# Fitting a nanobody to a helical face of an HD domain protein

How does a binder grip a surface where greasy patches lie among charged and polar groups? This site, on an HD domain-containing protein from a Hydrogenedentes bacterium, posed that problem. Its helices offered leucine, valine and alanine to cover, but also acidic and amide groups that need partners once water is pushed aside.

The target sequence: MSDSSGRSDSSGPRPYSPRIVEAFAFSHGIHANHTRKGSGVPYITHVMSVAAIVGEHGGDEDTFIAALLHDAVEDGDGYATLEKVRAQFGARVADMVEACSDAFEKPKPKWRERKEQFIESMRSAAPEVKLIVAADKLHNLCATIGDYEAIGEEVWLRFTGRREGTLWYYATITQALANGWEHPLVDDLTASLETLHAACTRR

The starting nanobody: QVQLQESGGGLVQAGGSLRLSCAVSGITDNRYWLYWYRQAPGKQRELVAIIYTSSYEIYADSAKGRFTISRDNTKNTVYLQMDNLKPEDTAVYYCNALYKSKNYWGQGTQVTVSS

The two are predicted to dock like this:
Amino acid sequence: MSDSSGRSDSSGPRPYSPRIVEAFAFSHGIHANHTRKGSGVPYITHVMSVAAIVGEHGGDEDTFIAALLHDAVEDGDGYATLEKVRAQFGARVADMVEACSDAFEKPKPKWRERKEQFIESMRSAAPEVKLIVAADKLHNLCATIGDYEAIGEEVWLRFTGRREGTLWYYATITQALANGWEHPLVDDLTASLETLHAACTRR
Amino acid sequence: QVQLQESGGGLVQAGGSLRLSCAVSGITDNRYWLYWYRQAPGKQRELVAIIYTSSYEIYADSAKGRFTISRDNTKNTVYLQMDNLKPEDTAVYYCNALYKSKNYWGQGTQVTVSS
Repeated sequence: MSDSSGRSDSSGPRPYSPRIVEAFAFSHGIHANHTRKGSGVPYITHVMSVAAIVGEHGGDEDTFIAALLHDAVEDGDGYATLEKVRAQFGARVADMVEACSDAFEKPKPKWRERKEQFIESMRSAAPEVKLIVAADKLHNLCATIGDYEAIGEEVWLRFTGRREGTLWYYATITQALANGWEHPLVDDLTASLETLHAACTRR
Repeated sequence: QVQLQESGGGLVQAGGSLRLSCAVSGITDNRYWLYWYRQAPGKQRELVAIIYTSSYEIYADSAKGRFTISRDNTKNTVYLQMDNLKPEDTAVYYCNALYKSKNYWGQGTQVTVSS
């Protein structure tokens, strides 16, 4: 909670500053020509949704900005983009964005190895990073449920890990996020996994 | 209070089988995710298998085709059947339950596979 020498007689959530407008502009610049896999939906809708979930769960301004930018490294120019984030939004934001990224190495490890490394890093991640990653996975999982309802098992062709790998990833990263972090988003993730499982077994 | 206790480890020759058990106490609604992990000396802990319901089982690549996870809700116990064991399977095996946003860990059971 921010402090102000001009405090009013009431206390409430601190609103975000105009820095978030700059973050939206930066995020748009990265994602202007990107769409979500399979649907064609503008990619910025994903990062906006993740940031909204973060904000609804009490994320501070730096964490909200990091959520808007959490895919900037992977979808931009890697380390060059990260240094632009650091210059414009500060080290704390850049460090959170870096921690949310699973593909900095060259050559890029194979899919399963990258996910295992990322999952392991989440066990000890800072609470703010866990918040962003949980929000990211929840948004993606909810989208997958909706897509499964629409096209059934064909949804799995959109994922490198297919059905089994995707379910492995979500179940395992949820467990990793819960290490040292008791948070309602963990319950939301497990409930969404149960919903997806129930939909899959009805067929 | 939630407690997990592994059993069933031991020494076995390559090609043999073991059945591990994870007894879960303090959870009565069966709404927990159970994970088997293993850790060999000098290595990081790695996932082996996950179960939520008896029809929702997930395996690591190293376990597919050789290991079977199952649960018995009347005994509140989860099993890991390990067949065609190899020396590379030698590790301490841990169970972990994710329940109401919290992880619970057992103390581990040693599995040693001799060549």

Every structure and every effect on binding here was computed by a predictive model, and none was measured. Residues are numbered sequentially along each chain, without an antibody numbering scheme. All edits were to the binder, and each variant was compared with the template, the best design up to that point.

## 1. I50->V + L98->S

I50 in CDR2 only grazed target A171 and T172, while L98 in CDR3 packed against target T174 and V186. Predicted affinity fell sharply. The nanobody adopted a different pose, with V50 against target H197 and S98 hydrogen-bonded to target R163. Trimming two hydrophobic side chains may have loosened the original fit.

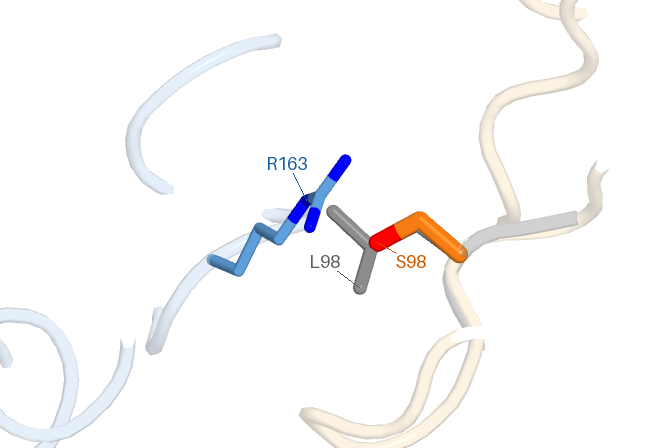
L98->S near target R163, with the old binder laid onto the new pose; old side chains are gray, new ones orange and target residues blue. The close-ups each come from a single predicted structure, whose polar contacts are dashed; the description keeps to bonds found in a majority of the models.

## 2. I50->Y + Y56->L

I50 lay at the edge of contact, and Y56, also in CDR2, rested on target L167 and H197. This variant was a poorer predicted binder. Y50 packed against target L167, A171 and H197 and made hydrogen bonds, while L56 touched target H197 and T201. However, binder L98 lost target V186, so accommodating the ring may have disturbed packing elsewhere.

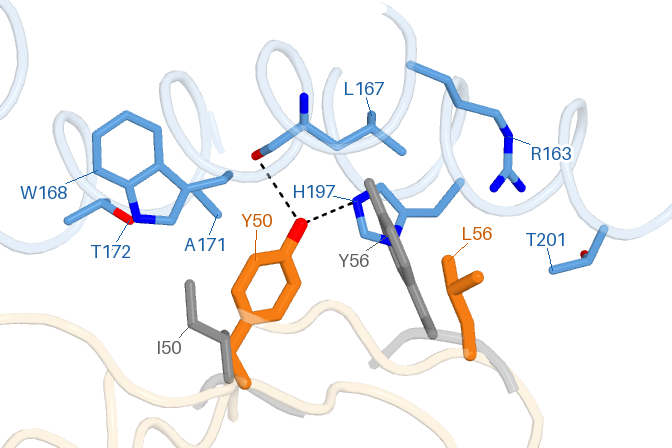
I50->Y + Y56->L near target L167, A171, H197 and T201.

## 3. Y56->K + I58->V + N96->S + S101->T

In CDR2, Y56 and I58 together covered target L167, W168 and H197. In CDR3, N96 hydrogen-bonded to target Q175, and S101 to target D187 and the H183 backbone. The edits were predicted to destabilize the complex severely. No reliable pose emerged, so the cost could not be traced to any one edit.

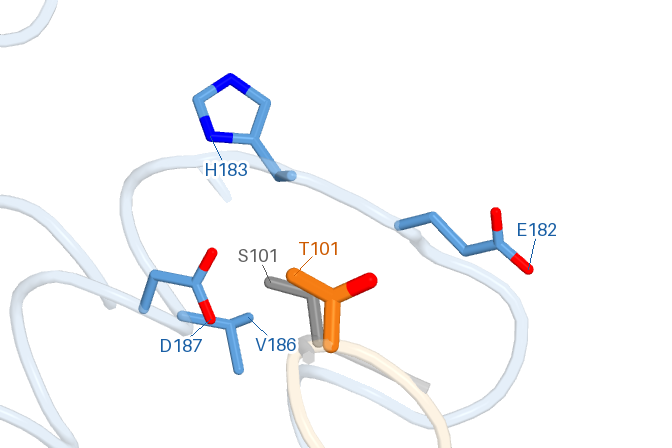
S101->T beside target H183, V186 and D187.

## 4. Y35->D + S55->G + L98->V + N103->I

Y35 in CDR1 hydrogen-bonded to the target A171 backbone, and N103 in CDR3 to target Q175. S55 in CDR2 skimmed target H197, and L98 covered target T174 and V186. The predicted effect was strongly negative, and the binder could not be placed with confidence. Replacing a ring with a charge and an amide with a hydrocarbon plausibly left target Q175 poorly partnered.

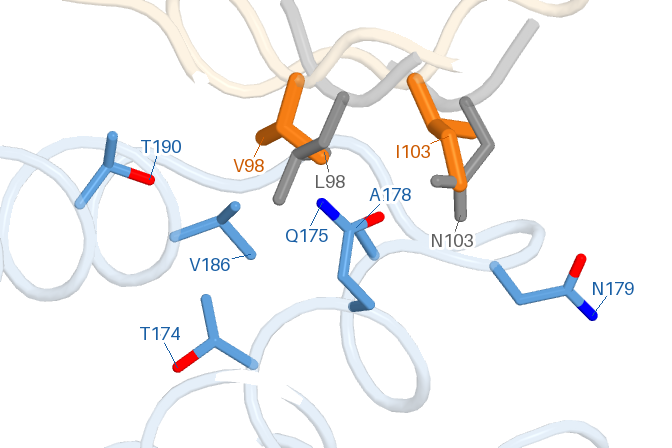
N103->I + L98->V near target T174, Q175, A178 and V186.

## 5. I50->V + L98->G

I50 again started from slight contact with target A171 and T172, and L98 from its seat on target T174 and V186. The pair was expected to hurt badly, and it yielded no dependable pose. Glycine offers no side chain to pack, although the shared I50->V edit kept this and variant 1 from isolating position 98.

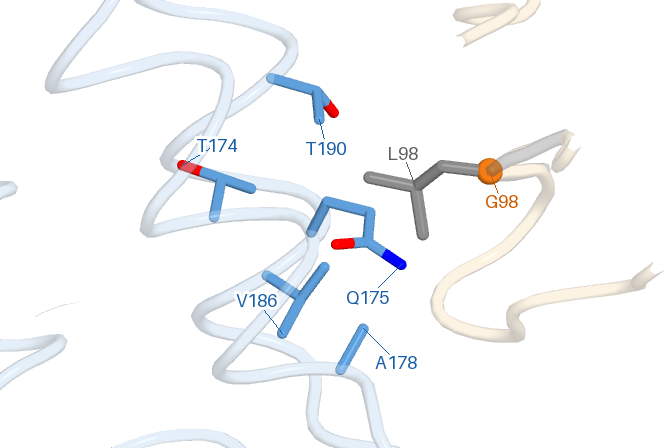
L98->G near target T174 and V186, with the variant laid onto the template's pose.

## 6. R31->H + W33->L + Y35->N + S55->D

In CDR1, R31 formed a salt bridge with target E194, W33 covered target A171, T190 and L193, and Y35 lay on target A171 and Q175. S55 brushed target H197. This was a much poorer predicted binder, with no trustworthy placement. Removing two aromatic rings and a positive charge together probably stripped away too much of the CDR1 contact.

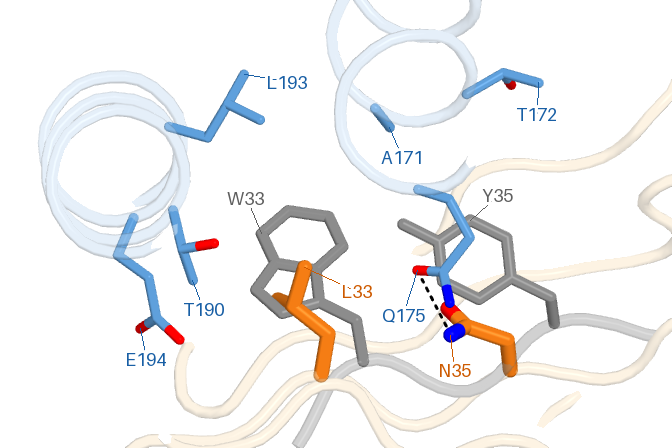
W33->L + Y35->N near target A171, Q175, T190 and L193.

## 7. S55->T + Y56->V + L98->V + S101->I

S55 and Y56 sat by target H197, L98 packed on target T174 and V186, and S101 hydrogen-bonded to target H183 and D187. Predicted affinity fell steeply. T55 gained a hydrogen bond to target H197, but V56 lost target L167. V98 shifted to target Q175 and A178, and I101 to target E182 and H183. Binder K102 and N103 lost polar contacts, suggesting that the branched side chains had displaced CDR3.

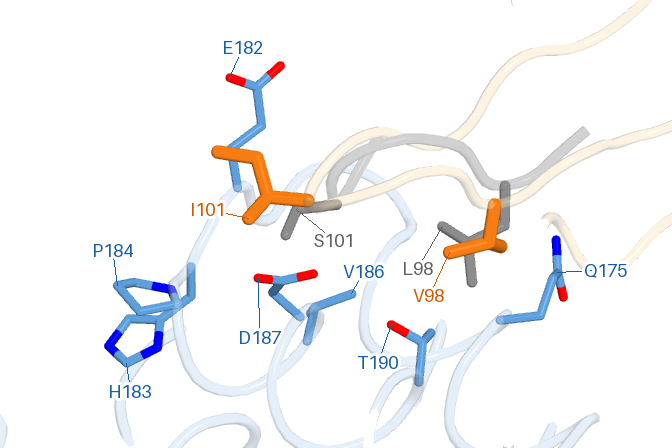
S101->I + L98->V near target Q175, E182, H183 and V186.

## 8. I50->S + Y52->R + Y56->K + Y59->N

All four positions belonged to CDR2. Y52 hydrogen-bonded to target E194 and Y56 covered target L167 and H197, while I50 grazed target A171 and T172, and Y59 target E164. The set was predicted to destabilize the complex greatly, and no convincing pose remained. Added positive charge, though plausible near glutamates, apparently could not offset so much lost nonpolar surface.

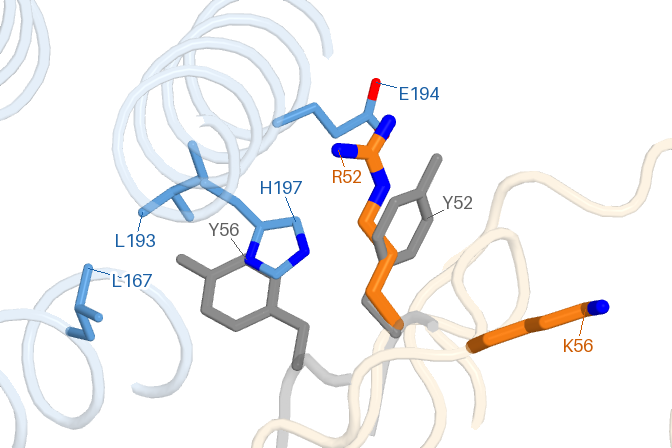
Y56->K + Y52->R near target L167, E194 and H197, with the variant laid onto the template's pose.

## 9. Y35->F + T53->A + S55->T + S101->A

Y35 hydrogen-bonded to the target A171 backbone, and S101 to target H183 and D187. In CDR2, T53 had no stable contact and S55 brushed target H197. Predicted affinity rose, and all four edits entered the template. F35 still packed on target A171 and Q175, while A53 and T55 made only light contact. A101 kept target V186 and the backbone hydrogen bond to target D187. The two lost hydroxyls thus seemed dispensable, but the contacts did not explain the gain.

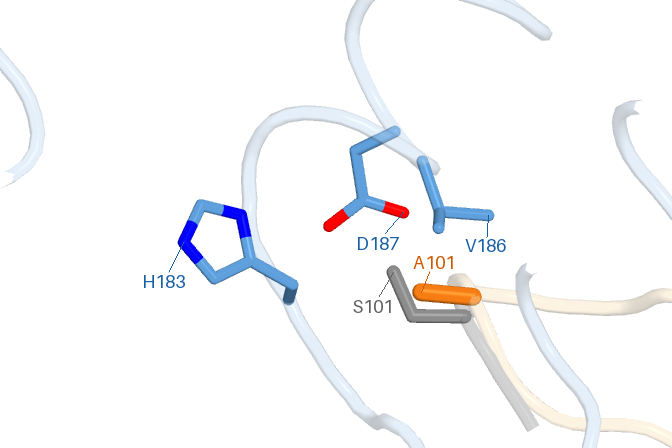
S101->A beside target H183, V186 and D187.

## 10. Y56->N + N96->P

Y56 lay across target L167 and H197, and N96 now merely packed against target Q175. The predicted effect was about neutral, and the template stayed. N56 retained only target H197, and P96 scarcely reached target Q175. Binder W33 gained packing and a hydrogen bond to target E194, which may have balanced the losses.

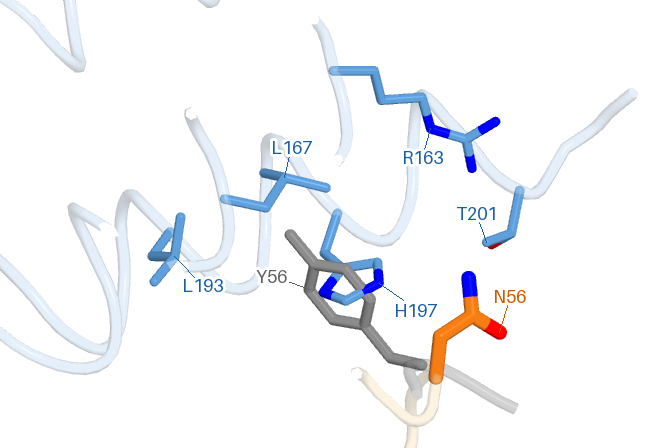
Y56->N near target L167 and H197.

## 11. I50->N + Y56->L

I50 lightly touched target W168, A171 and T172, close to where Y56 covered target L167 and H197. These edits were expected to hurt considerably. N50 only grazed target A171, and L56 lost target L167. Since variant 10 had tolerated that same loss, suspicion fell partly on placing an amide in the largely nonpolar surroundings of position 50.

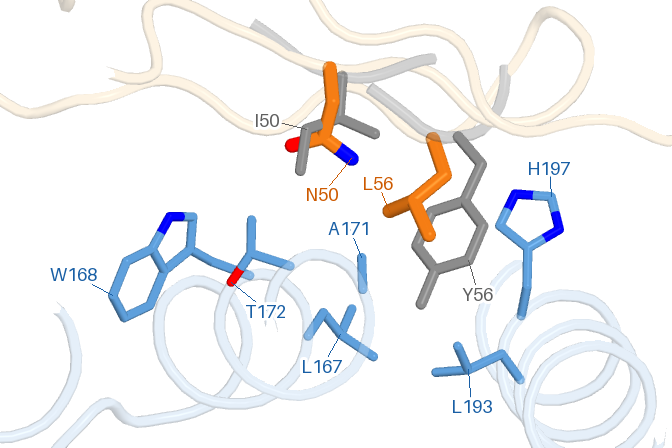
Y56->L + I50->N near target L167, W168, A171 and H197.

## 12. F35->W + Y52->H + Y56->H + L98->I

F35 packed on target A171 and Q175, Y52 on target E194 and H197, Y56 on target L167 and H197, and L98 on target T174, Q175 and T190. The result was a far poorer predicted binder. W35 kept the same partners, H52 lost the hydrogen bond to target E194, and H56 gained one to target H197. I98 reached target A178 and V186, while binder N103 let go of target Q175, perhaps crowded out by its reshaped neighbors.

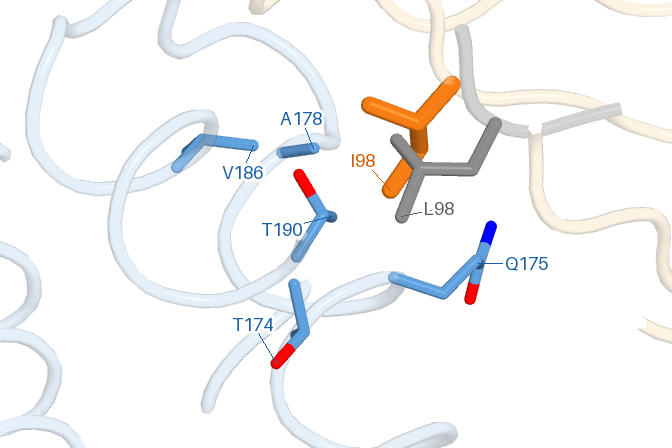
L98->I near target T174, Q175, A178 and V186.

## 13. F35->W + A101->H

F35 rested on target A171 and Q175, and A101 sat against target V186 with its backbone bonded to target D187. The predicted effect was heavily negative. Yet W35 added a hydrogen bond to target T172, and H101 added one to target D187. Binder N103 again lost its hydrogen bond to target Q175, hinting that extra bulk had strained the fit despite the new contacts.

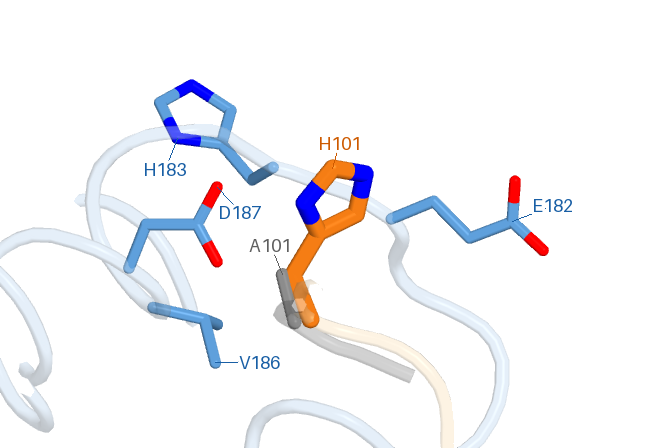
A101->H beside target E182, V186 and D187.

## 14. Y52->R + A101->D

Y52 hydrogen-bonded to target E194, while A101 contacted target V186 and D187. The pair was predicted to destabilize the complex. R52 formed a salt bridge with target E194, but D101 lost both target V186 and the backbone hydrogen bond. Setting a carboxylate against target D187 probably cost more than the salt bridge returned.

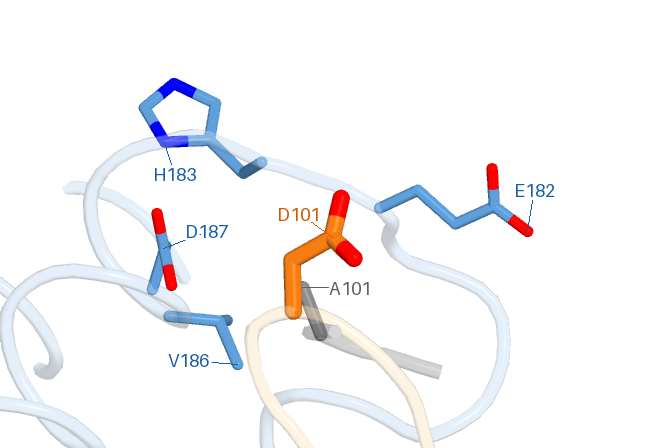
A101->D beside target E182, V186 and D187.

## 15. F35->Y + Y56->F

F35 packed on target A171 and Q175, and Y56 on target L167 and H197. This variant was a better predicted binder and became the template. Restoring Y35 recovered the hydrogen bond to the target A171 backbone, F56 kept both partners, and binder W33 gained a hydrogen bond to target E194. A hydroxyl seemed more useful at 35 than at 56, although neither edit was tested alone.

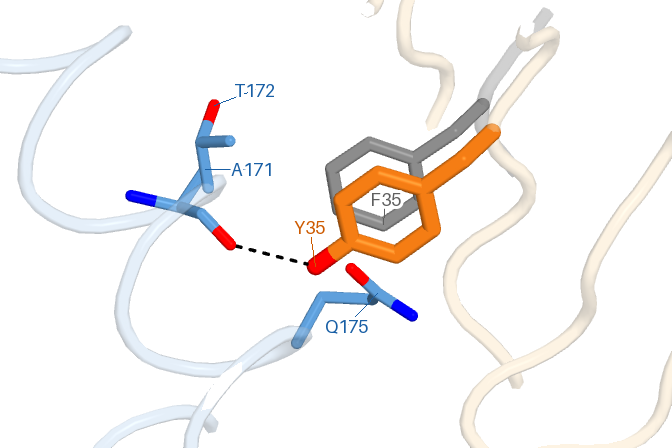
F35->Y beside target A171, T172 and Q175.

## 16. R31->K + L98->H

R31 held its salt bridge with target E194, and L98 packed against target T174 and V186. Predicted affinity fell a long way. K31 hardly reached target E194, H98 made only glancing contacts, and binder W33 lost target T190 and E194. Lysine's shorter reach and histidine's flat, polar ring may both have contributed.

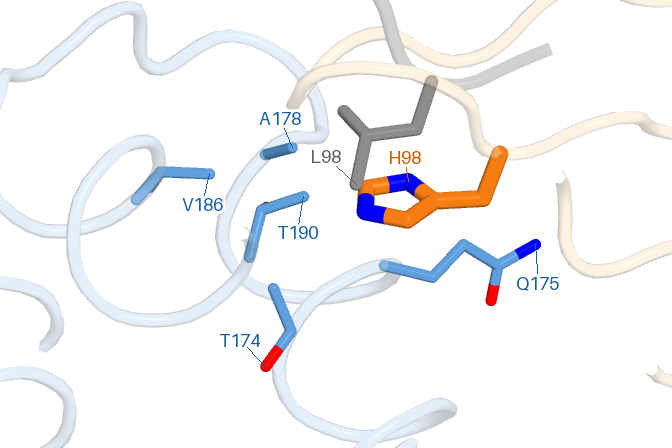
L98->H near target T174, Q175, V186 and T190.

## 17. L34->I + Y52->S

L34 in CDR1 had no lasting target contact, while Y52 packed against and hydrogen-bonded to target E194. The pair was predicted to stabilize the complex, and both edits were carried forward. I34 remained out of contact. S52 kept the hydrogen bond, and binder A53 and S54 added more to the same glutamate. Removing the ring probably let the loop close around the carboxylate, though I34 may have helped indirectly.

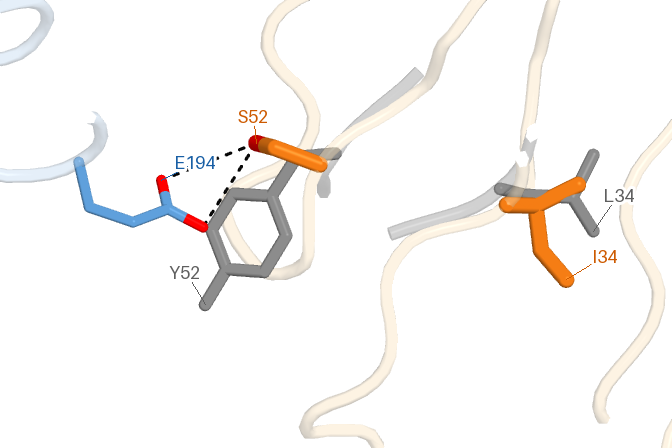
Y52->S + L34->I, with target E194.

## 18. S52->L + A53->S

S52 and the A53 backbone both hydrogen-bonded to target E194. These edits were expected to hurt, so the template stayed. S53 added a hydrogen bond, but L52 could only pack against target L193 and E194, and binder F56 lost contact with that glutamate. A bulky hydrocarbon likely suited this polar cluster less well than serine.

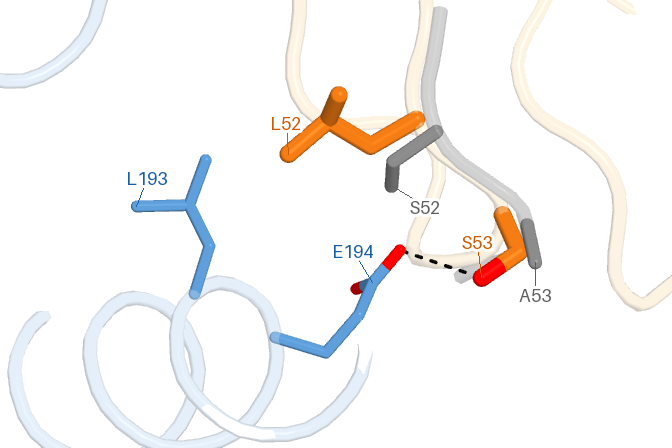
S52->L + A53->S beside target L193 and E194.

## The final design and what the target wants

Variant 17 was the best overall, a far better predicted binder than the start, with a confidently modelled interface. It carried L34->I + Y52->S + T53->A + S55->T + Y56->F + S101->A.

Its sequence: QVQLQESGGGLVQAGGSLRLSCAVSGITDNRYWIYWYRQAPGKQRELVAIISASTFEIYADSAKGRFTISRDNTKNTVYLQMDNLKPEDTAVYYCNALYKAKNYWGQGTQVTVSS

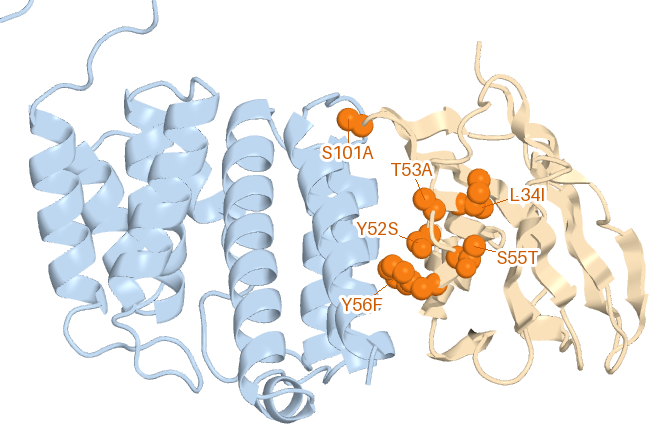
The final complex, with the target pale blue, the binder pale orange and side chains that differ from the start as orange spheres.

The predictions favored surrounding target E194 with neutral hydrogen-bond donors: binder W33, S52, S54 and the CDR2 backbone. Around target A171 and Q175, they favored tyrosine at 35, with phenylalanine tolerated, supported by binder Y37 and N103. Binder W33, I50, F56, I58 and L98 supplied nonpolar cover, and position 101 did best when small and uncharged. Salt bridges from binder D61, K64 and K102 to target R112, E164 and E182 persisted, although those positions were never varied.

Because edits always came in groups, the cautions were inferences too. The predictions argued against replacing I50 or L98, tryptophan or small polar residues at 35, bulk at 52 or 101, and an acid facing target D187. They favored a close fit with well-partnered polar groups over simply adding contacts.